Antibody recognition of a helical surface on stage 0 sporulation protein A

The surface covered in this study belongs to stage 0 sporulation protein A from Eubacteriales. It is built mostly from helices, with a few adjoining loop residues, and it mixes acidic and basic side chains with leucines and aromatic rings. The binder is an antibody Fv. Everything said here about binding comes from computed structures and outcomes, none of them measured.

Target sequence: MKNMIFDTSAEMTDIYDLLLRLGVTANYIGFFHTAFAVHLAIQEPERLLLVTKCLYPEVAGQYQTNWSCVERNIRMIAEIAWNRSRPFLEELARRPLMDRPKASEFLAILAAYLLPRQYGDT

Starting Fv: VH: EVQLVQSGAEVKKPGSSVKVSCKASGYTLRDYYLSWVRQAPGQGLEWMGEIFQNIDFTYYAQKFQGRVTITADESTSTAYMELSSLRSEDTAVYYCARGKGYSLSLEYWGQGTLVTVSS VL: NFMLTQPHSVSESPGKTVTISCTRSSGRIKRRFLQWYQQRPGSAPTTVIYRGSNRPSGVPDRFSGSIDSSSNSASLTISGLKTEDEADYYCQSQERILSPPVFGGGTKLTVL

Predicted complex (target, then binder):
């Protein structure tokens, strides 16, 4: 139920827009897993240091699944974005990417772009 | 090195159409959003629309919806903007522009194509 | 759904500092969507500032950008003015990543 319902908050809308601009559509369950994981990482960036122990289990709890399914779904989203929008993904990362980013690297790239402190005082 | 080279100036009559080309070199056209922006003489910049071929995406500013068509031909690395039902206020320089990989900031610009609409 | 308002013109002497403002009419101005372009007569625009304060390679560090949230505005500051800085300057922003870009009306900078 929650997996398929768009959150209309301004922050979640920004995350959805970023994924859509990268060529990732909402017809993938991983779209919602990725968006929520990025939301959590924006709130508490330390979650990106503990993806298997904290971030993925928290996402899995939200969507009533397990952390390995979450990781696999986010990995698929990263592959889609890499295949469709590699140059944009590299610009968000602010560096060339030699290989498709791992799920955690992909989340870190998106969260860093969306973090308010990186882009000023609002 | 990224370059965008546009077709030459055109003179058109009201009610007709114009199709401006933008040939891309130094990159793969379908991998980037490409925008069209116009500038009437002595006026500011006005965004018209964009294309992203990797997902068959086009998006037009509401002002031009129904009159503008943006297309791309990957085999010739050329994008096109066609504006129909021309009026004198469509007299402008038309630019194609591309972001560095991030389409929100337009880093590479074509040289511009002057389209003059006069009776 | 918003406008970006710039002064029509500004002028200043060589070696001095000028600031060009860009005020958003409604909704909050967003640093990550804020760009500045320079356009010399007869030429296409070039980017001098992106995402509020970043300079592309080749743009001198005397160009700087800032956001003032209390006035809902962005500023382009050019220090050590040179005669080659004489141009039109446009700010550009958007509401969301998928929203149409909006340009300011432009500011003519004259270096006297």

Binder residues carry the prefix H: for the heavy chain or L: for the light chain, and target residues carry none. Numbering runs sequentially along each chain and follows no antibody scheme. Each step modifies the incumbent, meaning the best design so far, and its substitutions are kept only if the variant surpasses it.

Step 1 pairs H:L104D with L:L98H, and the predicted verdict is a loss. In the incumbent, L:Leu98 of CDR-L3 rests against Asp17, Leu20 and Arg21, while H:Leu104 of CDR-H3 only grazes Arg21 and Tyr113. The variant cannot be placed reliably on the target, so its contacts are unknown. Exchanging two leucines for polar residues plausibly costs nonpolar packing, but the blame cannot be divided between them.

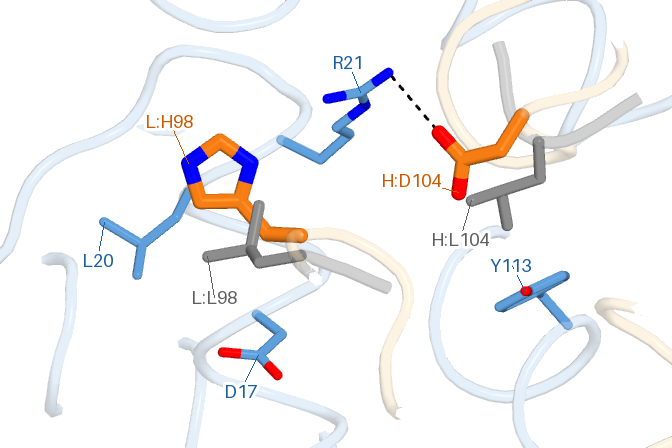
L:L98H and H:L104D beside Asp17, Leu20, Arg21 and Tyr113, with old side chains in gray, new ones in orange and target residues in blue. Only one of the repeated predictions is pictured each time, with dashes for its possible hydrogen bonds; only those that persist from model to model count as bonds in the text.

The change in step 2 is H:Y33D, and its modelled effect is a looser hold. H:Tyr33, in CDR-H1, lies against Arg21 and forms a hydrogen bond to its backbone. No dependable pose emerges with aspartate. An acid might seem a natural partner for arginine, but this one is probably too short to reproduce either the packing of the ring or the reach of its hydroxyl.

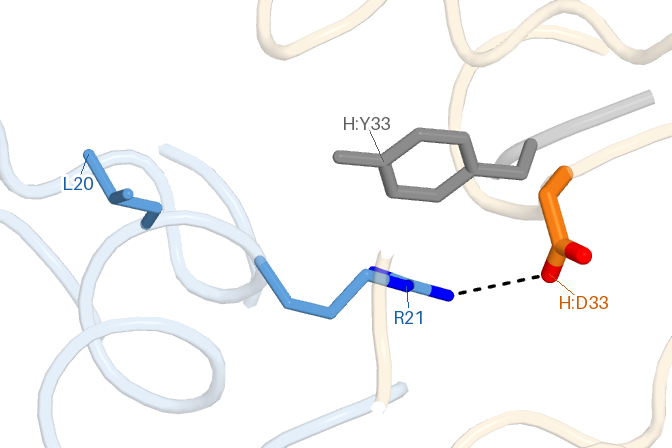
H:Y33D with target residues Leu20 and Arg21.

With H:E50R in place, the binder of step 3 is expected to fall far short of the incumbent. H:Glu50, in CDR-H2, forms a salt bridge with Arg21. Reversing its charge removes that pairing and would bring two positive groups together, a likely reason why the variant finds no convincing position on the target.

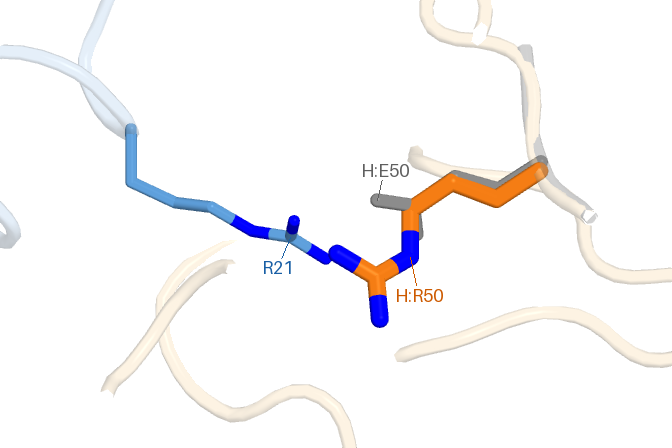
H:E50R near Arg21, with the variant superimposed on the earlier design's pose.

Step 4 tests H:Y33K together with H:G101R, and the computed verdict is a large loss. The first substitution removes the tyrosine that meets Arg21. The second puts a long side chain on a CDR-H3 glycine whose backbone hydrogen-bonds to Glu91. The resulting pose is uncertain. Repulsion between the lysine and Arg21 could contribute, as could crowding of the loop, and the pair does not distinguish these causes.

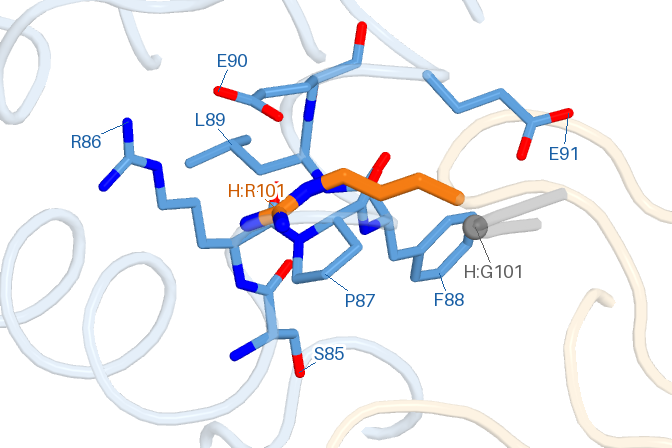
H:G101R beside the target stretch from Ser85 to Glu91.

In step 5 the changes are L:I97F and L:L98W, and the predicted hold becomes looser. L:Ile97 sits against Asp17, Leu18 and Arg21, next to L:Leu98 on the same target helix. Both replacements remain hydrophobic, yet no trustworthy complex results. This suggests that shape matters here, and that the helix accommodates two aliphatic side chains more readily than two bulky aromatics.

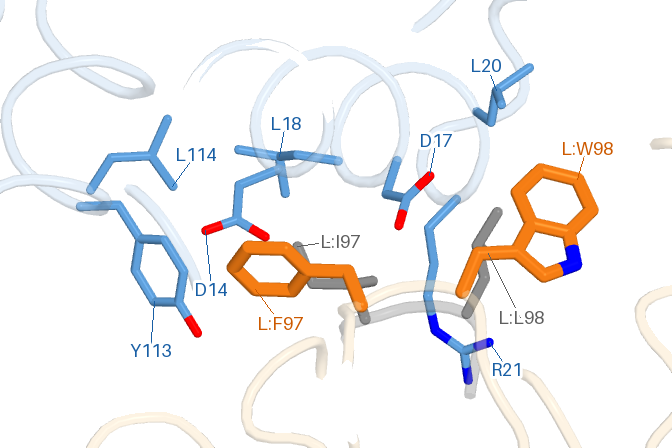
L:I97F and L:L98W among Asp14, Asp17, Leu18, Leu20, Arg21, Tyr113 and Leu114.

Carrying H:K100S and L:K30R, the binder of step 6 is predicted to outbind the incumbent. L:Lys30, in CDR-L1, has no lasting contact, whereas arginine there forms a salt bridge with Asp14. Nearby, L:Arg32 gains packing against Leu114. In CDR-H3, H:Lys100 merely brushes Glu91, and the serine is similarly marginal beside Arg21 and Glu91. The new salt bridge is the most visible explanation, although neither substitution is tested alone. Both pass into the new incumbent.

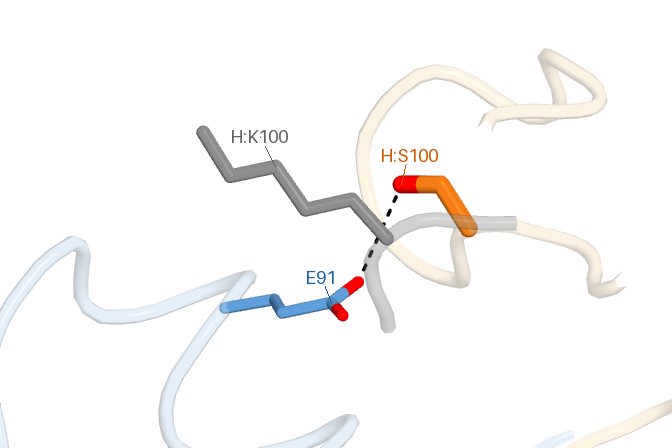
H:K100S near Glu91, with the earlier binder superimposed on the variant's pose.

Step 7 examines L:R96G, for which the predicted verdict is a heavy loss. L:Arg96, in CDR-L3, lies along Thr13 and Asp17 and forms a salt bridge with the latter. Glycine offers only a faint touch on Asp14. Elsewhere H:Tyr102 loses Leu92, and the new contacts of L:Arg51 with Tyr119 and L:Ile97 with Asp14 do not compensate. The arginine appears to supply both charge pairing and contact surface, and glycine may also slacken the loop.

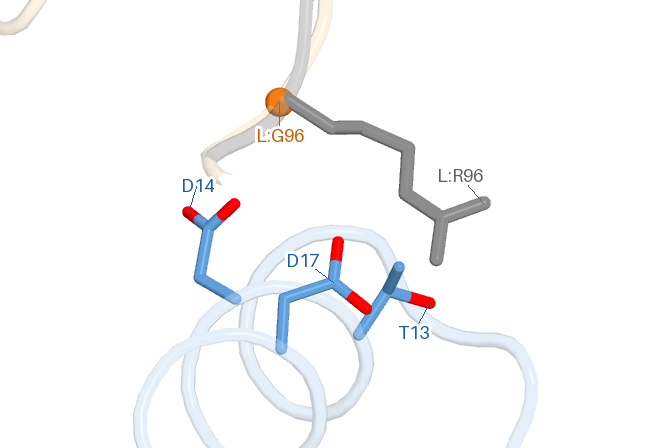
L:R96G with Thr13, Asp14 and Asp17.

The changes in step 8 are H:F52K and L:L98K, and their modelled effect is a much looser hold. H:Phe52, in CDR-H2, only skims Arg21, Arg84 and Ser85, while L:Leu98 is seated on Asp17, Leu20 and Arg21. The variant has no well-defined pose. Both lysines would lie near Arg21, so charge repulsion may compound the loss of the leucine's packing.

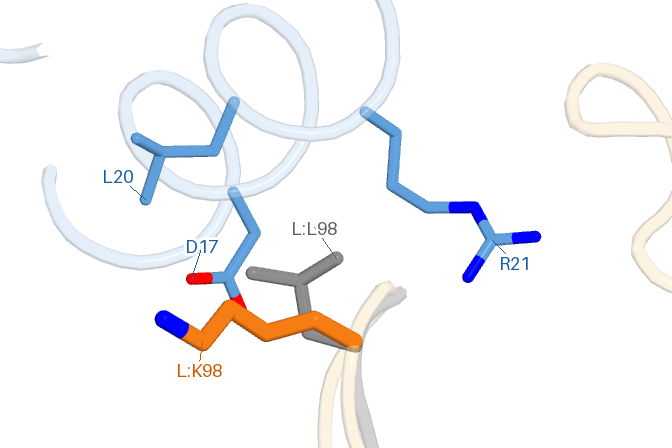
L:L98K with Asp17, Leu20 and Arg21.

When H:Y102K is included, in step 9, the binder is expected to underperform the incumbent. In the incumbent this CDR-H3 tyrosine spreads across Glu91, Leu92, Arg94 and Tyr113 and hydrogen-bonds to Arg94. Lysine keeps only Tyr113, through packing and a backbone hydrogen bond. A broad ring seems able to span this patch in a way that a slender, charged chain cannot.

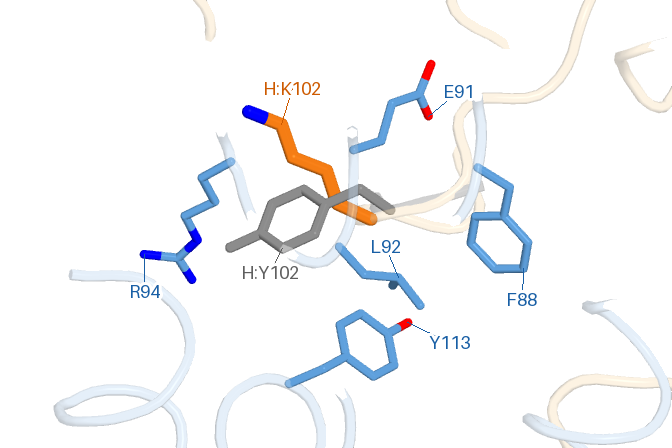
H:Y102K among Phe88, Glu91, Leu92, Arg94 and Tyr113.

Step 10 combines L:R32L with L:R96K, and the computed verdict is a large loss. L:Arg32, in CDR-L1, leans on Tyr113 and Leu114 and hydrogen-bonds to their backbone, which a leucine side chain cannot do. Lysine preserves the charge of L:Arg96 but lacks the flat guanidinium group that suits a carboxylate such as that of Asp17. With no reliable pose for the variant, either substitution or both may be responsible.

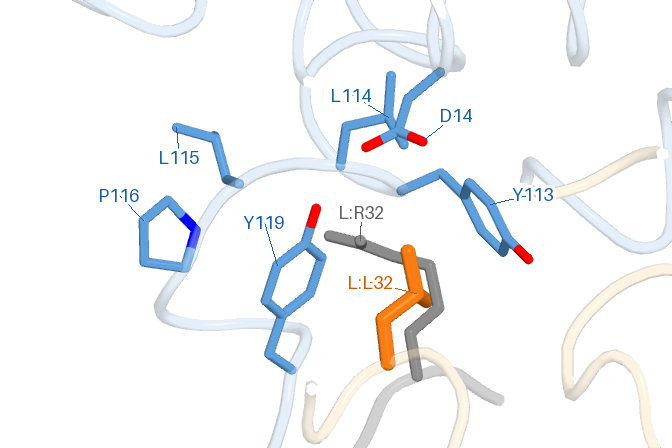
L:R32L near Asp14, Tyr113, Leu114, Leu115, Pro116 and Tyr119.

The change in step 11 is H:F52I, and the predicted hold is tighter. Where phenylalanine makes only glancing contacts, isoleucine settles against Arg21. Its CDR-H2 neighbours also engage, with H:Asn54 hydrogen-bonding to Ser85 and H:Ile55 reaching Arg21. Meanwhile H:Tyr32 moves from Pro87 to Glu91, and H:Tyr33 gives up its contacts with Arg21. The smaller, branched side chain may let CDR-H2 fit closely enough to outweigh that cost. This variant becomes the incumbent.

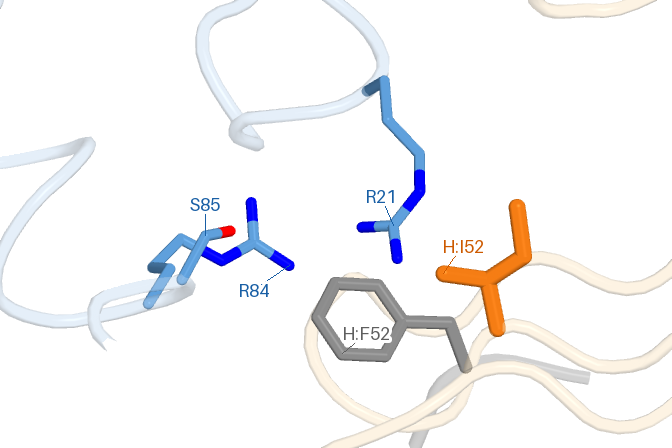
H:F52I with Arg21, Arg84 and Ser85.

With H:I52Y, the binder of step 12 is predicted to track the incumbent closely. The tyrosine hydrogen-bonds to Ser85, H:Tyr33 recovers its packing and hydrogen bond at Arg21, and H:Leu104 meets that arginine too. In exchange, H:Asn54 loses Ser85, H:Ile55 loses Arg21, and a salt bridge between H:Asp56 and Arg84 disappears. The two arrangements appear to be worth about the same, and the incumbent keeps its isoleucine.

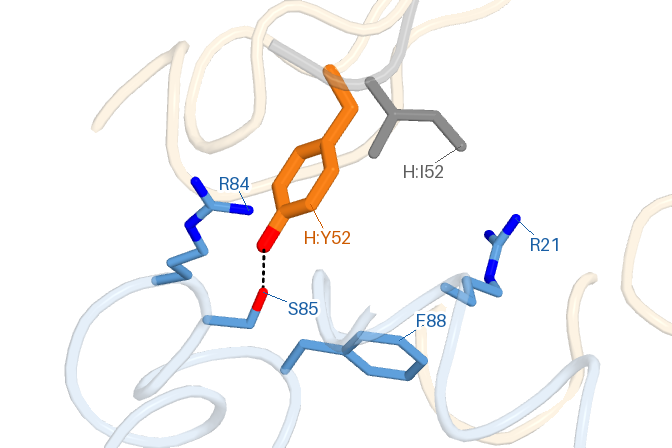
H:I52Y with Arg21, Arg84, Ser85 and Phe88.

Step 13 joins L:R51Y to L:I97Q, and the predicted verdict is a severe loss. In the incumbent, L:Arg51 of CDR-L2 hardly reaches Tyr113, while L:Ile97 rests on Asp17 and Leu18. The variant is modelled in a different pose, with the tyrosine against Glu58. The glutamine lies among Glu46, Arg47, Leu50 and Cys54 and hydrogen-bonds to the Glu46 backbone. These contacts fall outside the original site. Loss of the nonpolar isoleucine may destabilize the earlier pose, though its effect is not isolated.

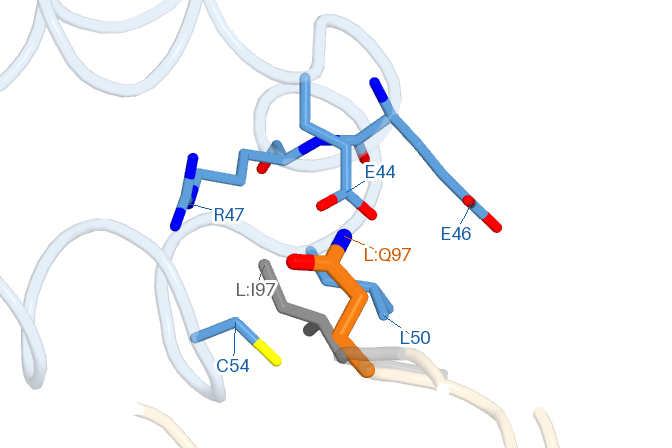
L:I97Q with Glu44, Glu46, Arg47, Leu50 and Cys54, the earlier binder superimposed on the variant's pose.

In step 14 the changes are H:I52Y and H:G99I, and their modelled effect is a much tighter hold. H:Tyr52 lies against Ser85, and H:Tyr33 regains Arg21 while also reaching Phe88. The CDR-H2 contacts surrendered in step 12 are lost again. Because H:I52Y alone is neutral, the gain points to H:G99I, at least in the company of that tyrosine. Direct contacts explain little, since the glycine has no steady partner and the isoleucine only grazes Glu91. It may instead stiffen CDR-H3 or support neighbouring side chains. Both substitutions are kept.

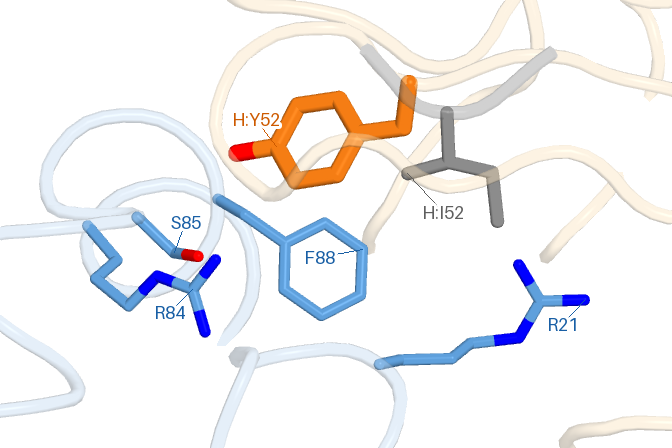
H:I52Y beside Arg21, Arg84, Ser85 and Phe88.

The design from step 14 is the best of the series and is predicted to bind far better than the starting Fv. It differs from the start by H:F52Y, H:G99I, H:K100S and L:K30R, and its interface is modelled with confidence.

Final Fv: VH: EVQLVQSGAEVKKPGSSVKVSCKASGYTLRDYYLSWVRQAPGQGLEWMGEIYQNIDFTYYAQKFQGRVTITADESTSTAYMELSSLRSEDTAVYYCARISGYSLSLEYWGQGTLVTVSS VL: NFMLTQPHSVSESPGKTVTISCTRSSGRIRRRFLQWYQQRPGSAPTTVIYRGSNRPSGVPDRFSGSIDSSSNSASLTISGLKTEDEADYYCQSQERILSPPVFGGGTKLTVL

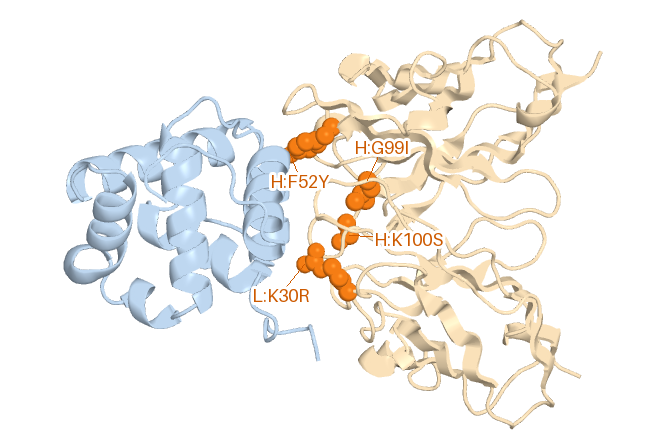
The whole final complex, with the target in pale blue, the binder in pale orange and the side chains that differ from the start as orange spheres.

The predictions favor a binder that surrounds Arg21 from both chains, with an acid at H:50, a tyrosine at H:33, and aliphatic side chains at L:97 and L:98. They favor arginines at L:30 and L:96 to pair with Asp14 and Asp17, and another at L:32 to hydrogen-bond to the backbone of Tyr113 and Leu114. In CDR-H3, glycine at H:101 offers its backbone to Glu91, and tyrosine at H:102 covers Arg94 and Tyr113. Position H:52 accepts isoleucine or tyrosine, with the best computed result coming from tyrosine combined with isoleucine at H:99.

The predictions disfavor positive charge near Arg21, removal of the ring at H:33 or H:102, and loss of the arginine at L:96. On the weaker evidence of paired substitutions, they also disfavor polar residues or bulky aromatics at L:97 and L:98, where isoleucine and leucine fit the target helix.